Scientist: The target is a bacterial M23 family metallopeptidase, with this sequence: MIHPVYNRLSILAEHPEGELEYLGDALGRDCVVVKFVDGWIRLHDGDGSRNEDWFGWGAAVLAPFDSVVESVHHNPVANEPGHHSGGKAGSVIFRQDGGVRVLYGHVDGIEVKLGDAVVAGQRIAKVGNNGYSWYPHIHVGAWKVDTPLQIRFDLRALGRLQSEDPDRYYDSQSQPRVDP

The starting design is a 93-residue minibinder: MTVEEINKAMMRGAGPKTFVAVQLNGDENALEIYVGVLDDTYEVAEMNYYSDNTEELRDMSIKGLKELVEEYKDDEEAVSELKSMISALEALR

This is the structural model for those sequences.
Amino acid sequence: MIHPVYNRLSILAEHPEGELEYLGDALGRDCVVVKFVDGWIRLHDGDGSRNEDWFGWGAAVLAPFDSVVESVHHNPVANEPGHHSGGKAGSVIFRQDGGVRVLYGHVDGIEVKLGDAVVAGQRIAKVGNNGYSWYPHIHVGAWKVDTPLQIRFDLRALGRLQSEDPDRYYDSQSQPRVDP
Amino acid sequence: MTVEEINKAMMRGAGPKTFVAVQLNGDENALEIYVGVLDDTYEVAEMNYYSDNTEELRDMSIKGLKELVEEYKDDEEAVSELKSMISALEALR
């Protein structure tokens, strides 16, 4: 069980089975910031051709649990939506006491370094679009030793994020709306 | 009405004994609303709905809250909070 990745409304999608072979990918999930626009779930404003159109672009990324940063990889090269690069994604690996590890992929602006202690819900980066990624999102994978683990979010933490600042959570303080 | 309005109505009823959380499940094209009673047993009621019918979502949320009221009938404070959520949802149009 991990803290929510965002302090924003999001969806959680499974990776297609068999596409990803590494421990951080085998049971990984893609977490995508969304917004309700006129009663419908949308991932982006406009036609989505620019990263800035996507509601998640640059959103705060939150640590999964109290842990130590075990690995950091920086990738400052943003993809254009609809295209990917073959390079390694910007990423952070967190190690919990007891040996559970979590990978966040496709991050940008990483604010932590190898060996740093973090607490659950601490901001550690922002949403990017780099490496093997077609749009702004965060890939989340979990494992222990050589066993992949299912991702589950702490529902009490999620409820606190929603109740503490609903305008931020639903992004209702955004700039003037795009008219349909 | 919108999902945001439904969620905010339920949050107005929540207090020290309960919580409300909303999560979207893109794999199932479903909106998941969680309502929990905070006790030593960590009981959580899960309600899964399709996101394209907010009247149905409100009505199913009311049904789930009524089931929790019966389950926790011996906890007056939790029941009061759950009933406040029901009343707030019933007021939505």

What is the site like?

Colleague: On the target, a strand running from S10 to E14 offers backbone hydrogen bonds, and L9, I11, F36 and I41 offer hydrophobic surface. A helical region adds L155, L158, Q162, P166 and Y170. Charged residues include E14, R29, R156 and D167. The starting design has no reliable placement on the target. All structures and changes in binding here are computed, with no measurement to confirm them.

Scientist: What does E4D/A21M do to the starting design?

Colleague: Predicted binding is weaker. The replacements shorten an acidic side chain in the binder's first helix and put a long, flexible one in its first strand. Neither design has a dependable pose, so contacts cannot explain the result.

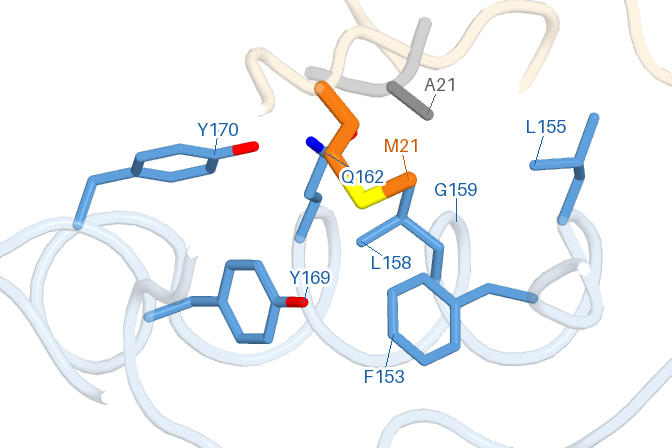
Binder replacement A21M with target L155, L158 and Q162, showing the old side chain in gray, the new one in orange and target residues in blue. The close-ups each come from a single predicted structure, whose polar contacts are dashed; the text goes by what most predictions agree on, which may be fewer bonds.

Scientist: And D27P/L38F, both in binder loops?

Colleague: The modelled interaction gets weaker. Proline removes a negative charge and restricts the backbone, while phenylalanine adds aromatic bulk. Where either would meet the target is uncertain.

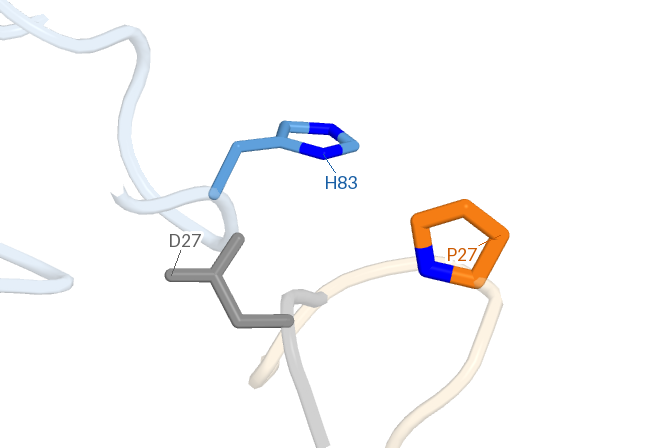
Binder replacement D27P with target H83, the two designs superimposed.

Scientist: How about E4A/V22R?

Colleague: This variant is predicted to bind more weakly. Removing an acid from the first helix and adding arginine to the first strand makes the binder more positive, without giving it a definite position.

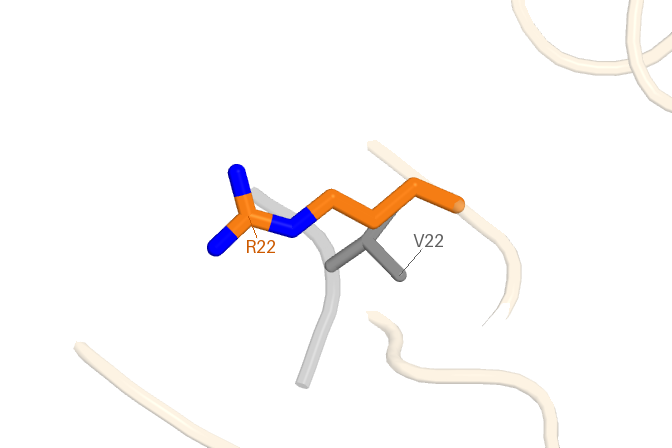
Binder replacement V22R in superimposed designs, with no target residue near enough to draw.

Scientist: What happens with V20T/L38Q?

Colleague: It is less likely to bind, by the model. Threonine keeps valine's branched shape in the first strand but adds a hydroxyl, and glutamine puts an amide in a loop. Lost hydrophobic surface might matter, though there is no trustworthy pose to check that against.

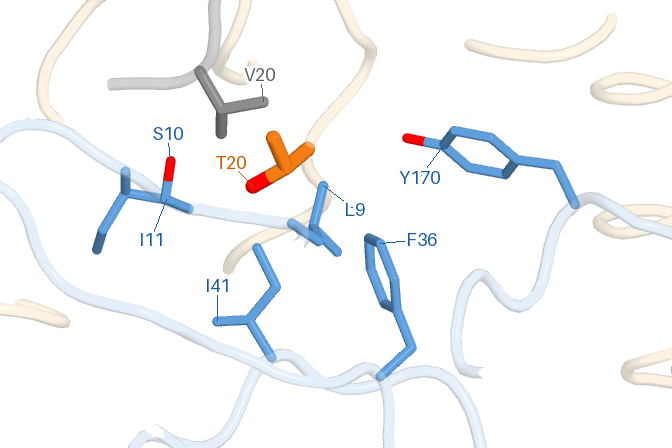
Binder replacement V20T in superimposed designs, with target L9, I11, F36 and I41.

Scientist: What about Q23Y/L24M, neighbours in the binder's first strand?

Colleague: The pair is predicted to destabilize the complex. An amide becomes an aromatic ring, and leucine becomes the more flexible methionine. Placement remains unresolved, and so does the cause.

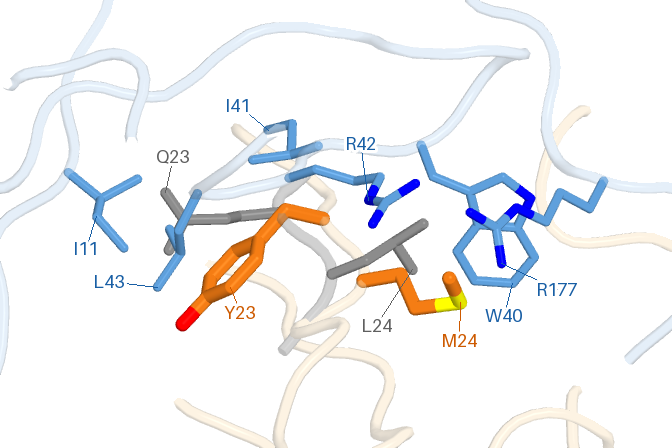
Binder replacements Q23Y/L24M in superimposed designs, with target I11, W40, I41 and R42.

Scientist: And Q23M/D27G?

Colleague: Binding is weaker in the prediction. Methionine makes the strand position nonpolar, and glycine removes the loop's acidic side chain while freeing its backbone. No reliable contacts show which matters.

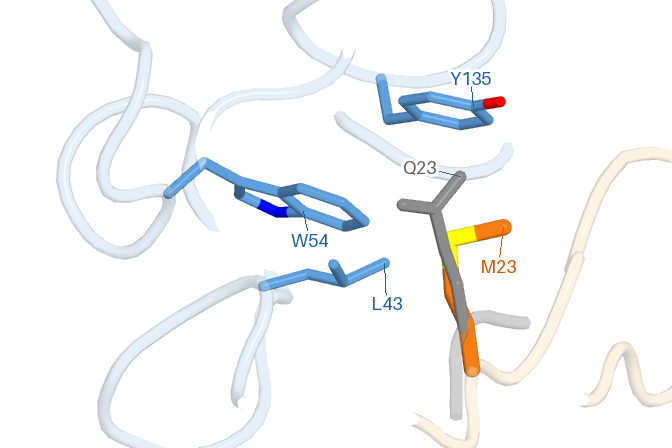
Binder replacement Q23M in superimposed designs, with target L43, W54 and Y135.

Scientist: How does N25E/L38R fare?

Colleague: The model makes it less likely to bind. The binder gains a negative charge in its first strand and a positive one in a loop, but neither has a credible partner on the target.

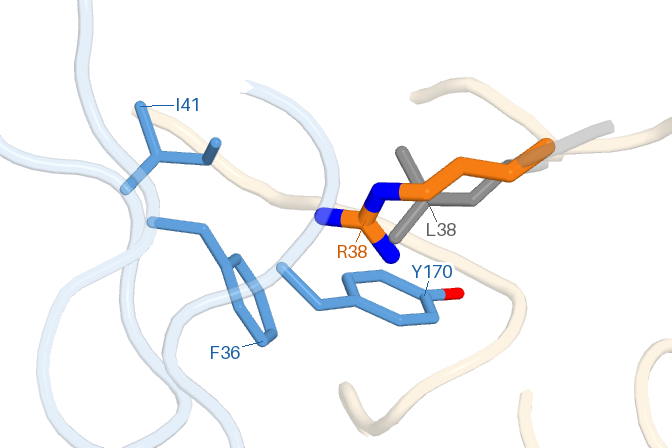
Binder replacement L38R in superimposed designs, with target F36, I41 and Y170.

Scientist: What comes of V22Q/L24F?

Colleague: A weaker modelled interaction. Both first-strand side chains grow, one turning polar and the other aromatic. The complex is too uncertain to offer a structural reason.

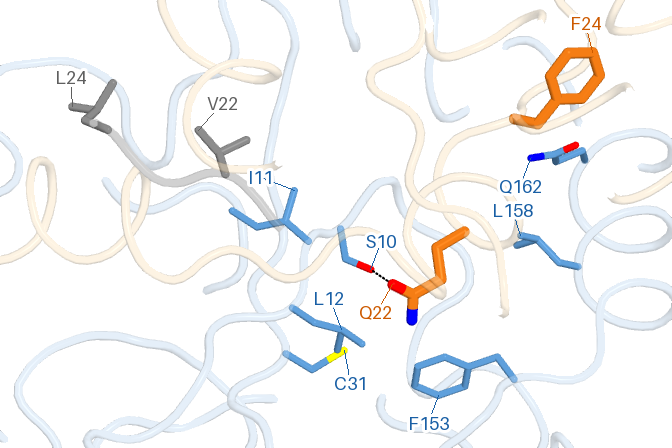
Binder replacements V22Q/L24F in superimposed designs, with target I11, L12, L158 and Q162.

Scientist: And V22S/Y34G?

Colleague: It is predicted to bind more weakly, so the starting design remains the current lead. Serine and glycine generally favor strands less than valine and tyrosine do, which might unsettle the binder's first and second strands. That inference rests on chemistry alone, since the pose is undetermined.

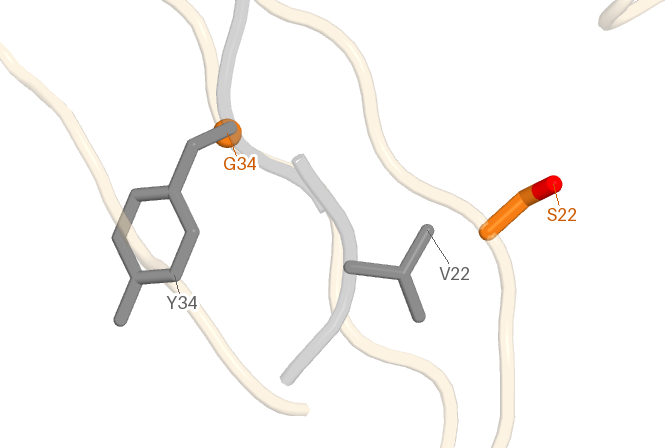
Binder replacements V22S/Y34G in superimposed designs, with no target residue near enough to draw.

Scientist: What does V3M/N7H do, in the binder's first helix?

Colleague: Predicted binding is much stronger, and this variant becomes the current lead. The binder now has a well-defined position. Its M3 rests against target F36, while its H7 both packs against and hydrogen-bonds to target Q162 and Y170.

The two positions lie about a helical turn apart, on the same face. Methionine plausibly reaches an aromatic surface that the shorter valine cannot, and histidine combines asparagine's capacity for hydrogen bonding with a flat ring for packing. Because the replacements arrive together, neither gets the credit alone.

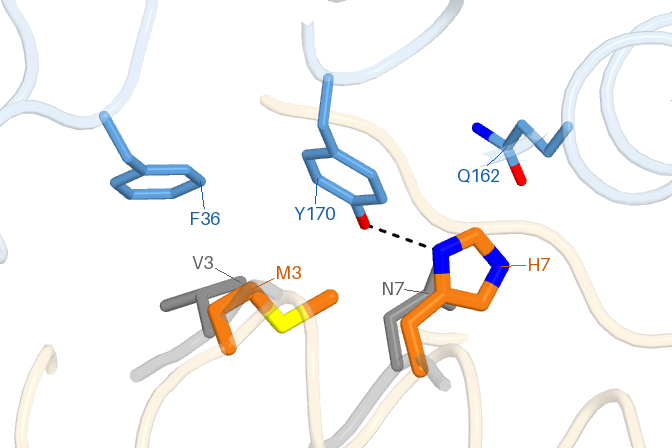
Binder replacements V3M/N7H with target F36, Q162 and Y170.

Scientist: With those carried forward, what does A30S/D52I do?

Colleague: The modelled interaction gets far weaker. In the current lead, neither binder A30 in the second strand nor D52 in a loop touches the target consistently, yet the variant loses its defined pose. Contacts do not explain this, although an effect on the binder's own fold is possible.

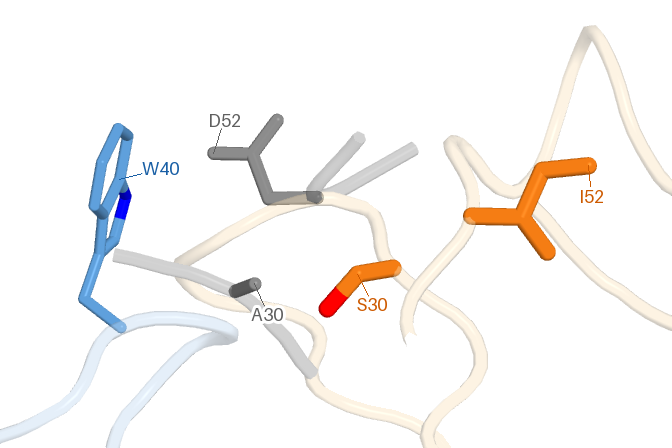
Binder replacements A30S/D52I in superimposed designs, with target W40.

Scientist: How about K8V/Q23I?

Colleague: It is much less likely to bind, by the model. In the current lead, K8 in the binder's first helix lies against target P166 and forms a salt bridge with target D167. Binder Q23, in the first strand, only grazes target F153, L155 and L158. The variant cannot be placed reliably. Valine cannot form that salt bridge and suits helices less well, making it a plausible cause, but the isoleucine may contribute too.

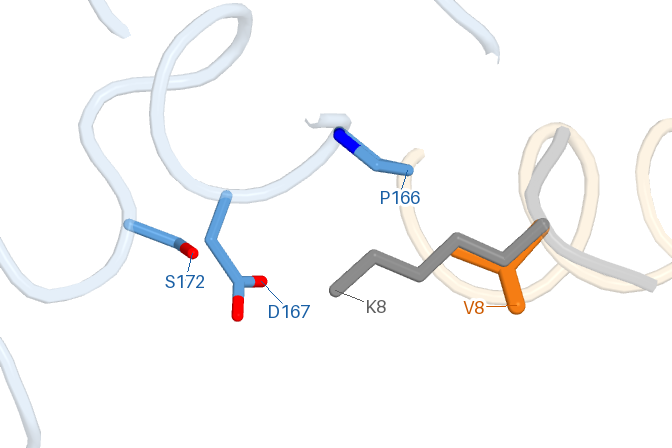
Binder replacement K8V in superimposed designs, with target P166, D167 and S172.

Scientist: And D27Y/Y34D?

Colleague: That is predicted to destabilize the complex greatly. The binder's loop residue D27 forms a salt bridge with target R29, despite sitting near the negative charge of target E14. Tyrosine removes both the attraction and the repulsion, and merely brushes target A13 and E14.

In the binder's second strand, Y34 lies against target L155, and aspartate still does. A charged carboxylate is a poor partner for leucine, however, so the contact may persist while becoming less favorable. Either this or the lost salt bridge could account for the result.

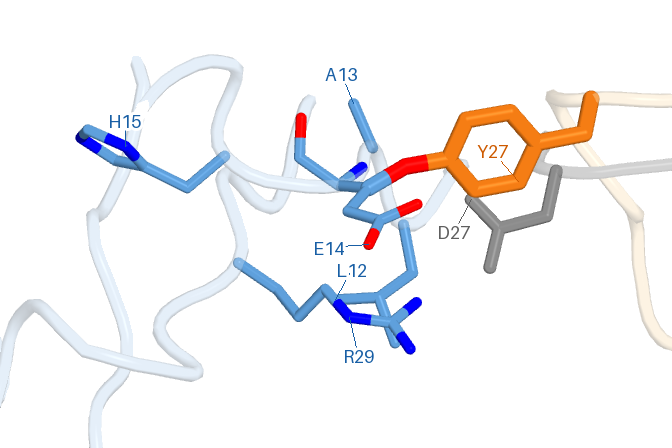
Binder replacement D27Y with target A13, E14 and R29.

Scientist: What happens with H7T/M11Q, in the first helix?

Colleague: Predicted binding is far weaker. Threonine loses the hydrogen bonds and packing that binder H7 makes with target Q162 and Y170, leaving only a light touch on Y170. Binder M11 lies across target Q162, S163 and P166, whereas glutamine there hydrogen-bonds to Q162 and Y170 and leans on Y170.

Elsewhere, binder E4 gains contact with target F36, and binder L24 and G26 gain backbone hydrogen bonds with target L12. These gains do not rescue the variant, which suggests that the fit of histidine and methionine offers something hydrogen bonds alone cannot replace.

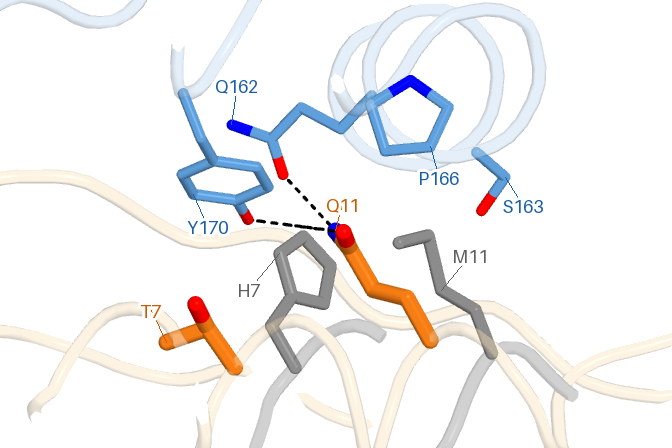
Binder replacements H7T/M11Q with target Q162, S163, P166 and Y170.

Scientist: How does E4Q/A21H fare?

Colleague: It is predicted to bind much more weakly. Binder E4 sits near the like charge of target D167, but also rests on target Y170 and hydrogen-bonds to S172. Glutamine removes the repulsion and contacts target P166 and Y170, without that hydrogen bond. In the first strand, binder A21 fits against target L158, while the larger histidine meets both L155 and L158.

The pose also shifts. Binder M3 moves from target F36 to Y170, and binder M11 picks up target G159 and R160. Binder H7 loses its hydrogen bond to target Q162 and its packing against Y170. Extra bulk at position 21 may displace the binder, though its effect cannot be separated from that of E4Q.

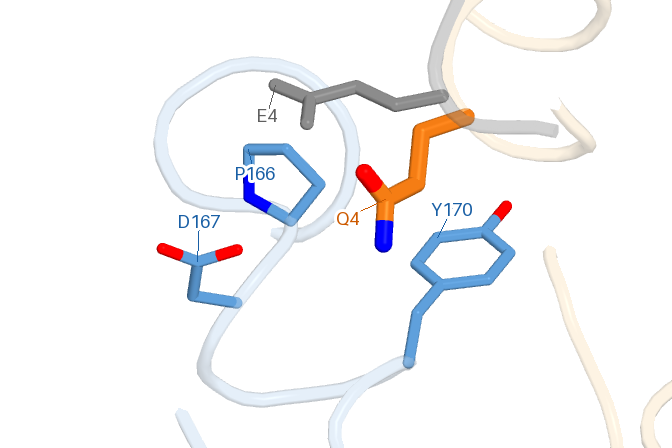
Binder replacement E4Q in superimposed designs, with target P166, D167 and Y170.

Scientist: What about V22E/L24A, in the first strand?

Colleague: By the model, binding is far less likely. In the current lead, binder V22 hydrogen-bonds through its backbone to target Q162, and binder L24 nestles against target L9, I11 and I41. The variant has no dependable pose. Alanine is probably too short to cover that hydrophobic patch. Glutamate could in principle keep the backbone bond, but its charge may be poorly accommodated where valine sits.

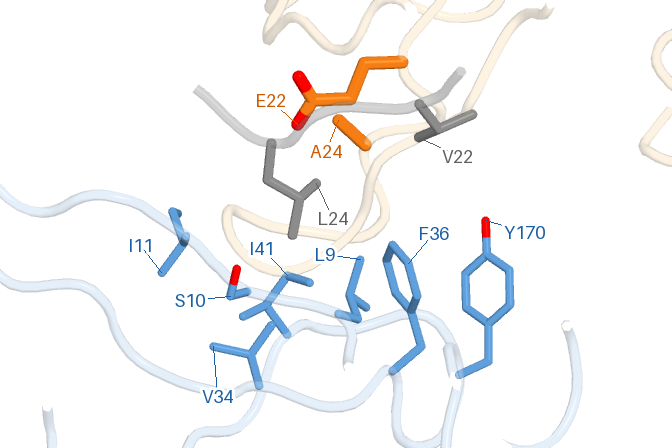
Binder replacements V22E/L24A in superimposed designs, with target L9, I11, I41 and Y170.

Scientist: And F19Y/Y50H?

Colleague: This variant is predicted to bind much more tightly and becomes the current lead. In the binder's first strand, tyrosine keeps phenylalanine's packing against target L155 and R156 while adding a hydroxyl. The binder's loop residue Y50 has no consistent target contact, and histidine there just brushes target W40.

The clearer changes lie elsewhere. Binder G26 gains a backbone-to-backbone hydrogen bond with target L12, binder D27 hydrogen-bonds to the backbone of target E14, and binder L31 settles against target F36. Binder L38 stops packing against target R156. The pair may help the binder seat along the target's strand, but the local contacts do not show how, or which replacement is responsible.

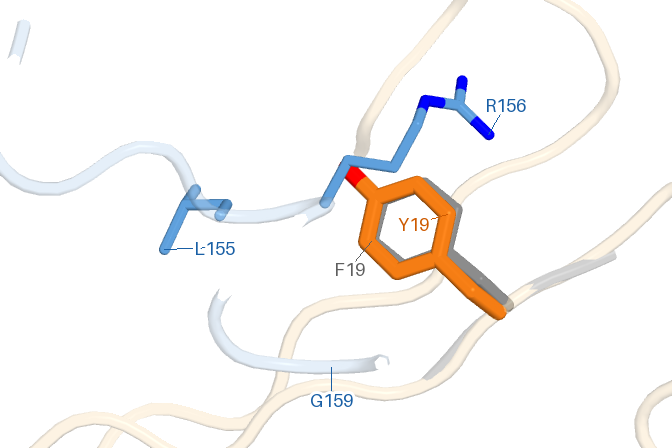
Binder replacement F19Y with target L155, R156 and G159.

Scientist: On that background, what does V20H/A21N do?

Colleague: The modelled interaction gets much weaker, so the current lead stays. In its first strand, V20 only skims target G159 and Q162, while A21 sits against target L158. With the replacements, the binder's placement becomes uncertain. Larger, polar side chains may fit poorly against the target's helix, a reading consistent with the variant containing A21H, although position 21 never changes alone.

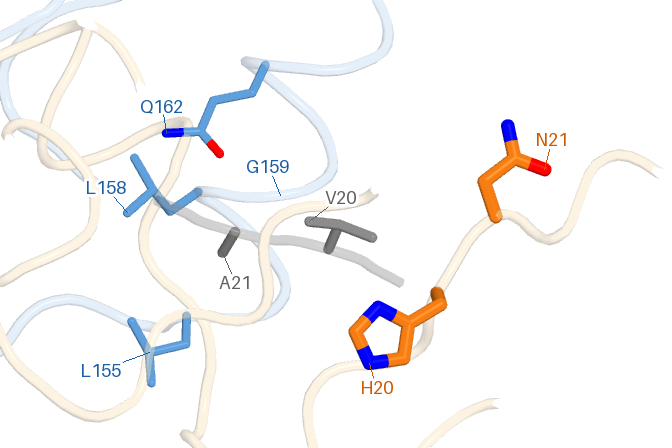
Binder replacements V20H/A21N in superimposed designs, with target L155, L158, G159 and Q162.

Scientist: Which design is best overall?

Colleague: The one carrying V3M/N7H/F19Y/Y50H, with far stronger predicted binding than the start and a confidently modelled interface. Its sequence is: MTMEEIHKAMMRGAGPKTYVAVQLNGDENALEIYVGVLDDTYEVAEMNYHSDNTEELRDMSIKGLKELVEEYKDDEEAVSELKSMISALEALR

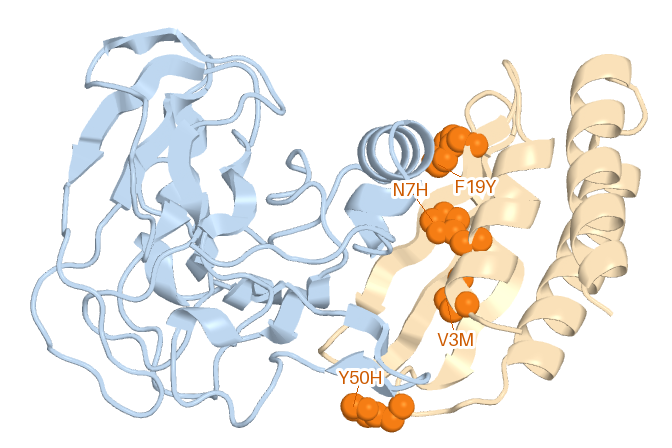
The whole final complex, with the target in pale blue, the binder in pale orange and the side chains that differ from the start as orange spheres.

Scientist: So what does this target want from a binder?

Colleague: The predictions favor a first helix that combines packing with polar contacts. That means a long hydrophobic side chain at binder position 3 for target F36, and a hydrogen-bonding ring at position 7 for target Q162 and Y170. Alongside them, binder E4 reaches target S172, a positive charge at position 8 pairs with target D167, and methionine at position 11 covers target Q162, S163 and P166.

In the binder's strands, they favor aromatics at positions 19 and 34 against target L155, a small residue at 21 against target L158, and leucines at 24 and 31 against target I11 and F36, respectively. The backbones of binder V22, G26 and L38 hydrogen-bond to target Q162, L12 and R156, in that order, and an acid at binder position 27 pairs with target R29. Binder Y19 and H50 are favored as a pair.

The predictions argue against bulk at binder position 21, a shortened side chain at 24, a charge against target L155, and giving up either salt bridge. Each of those lessons comes from paired replacements, so the contribution of any single position remains an inference.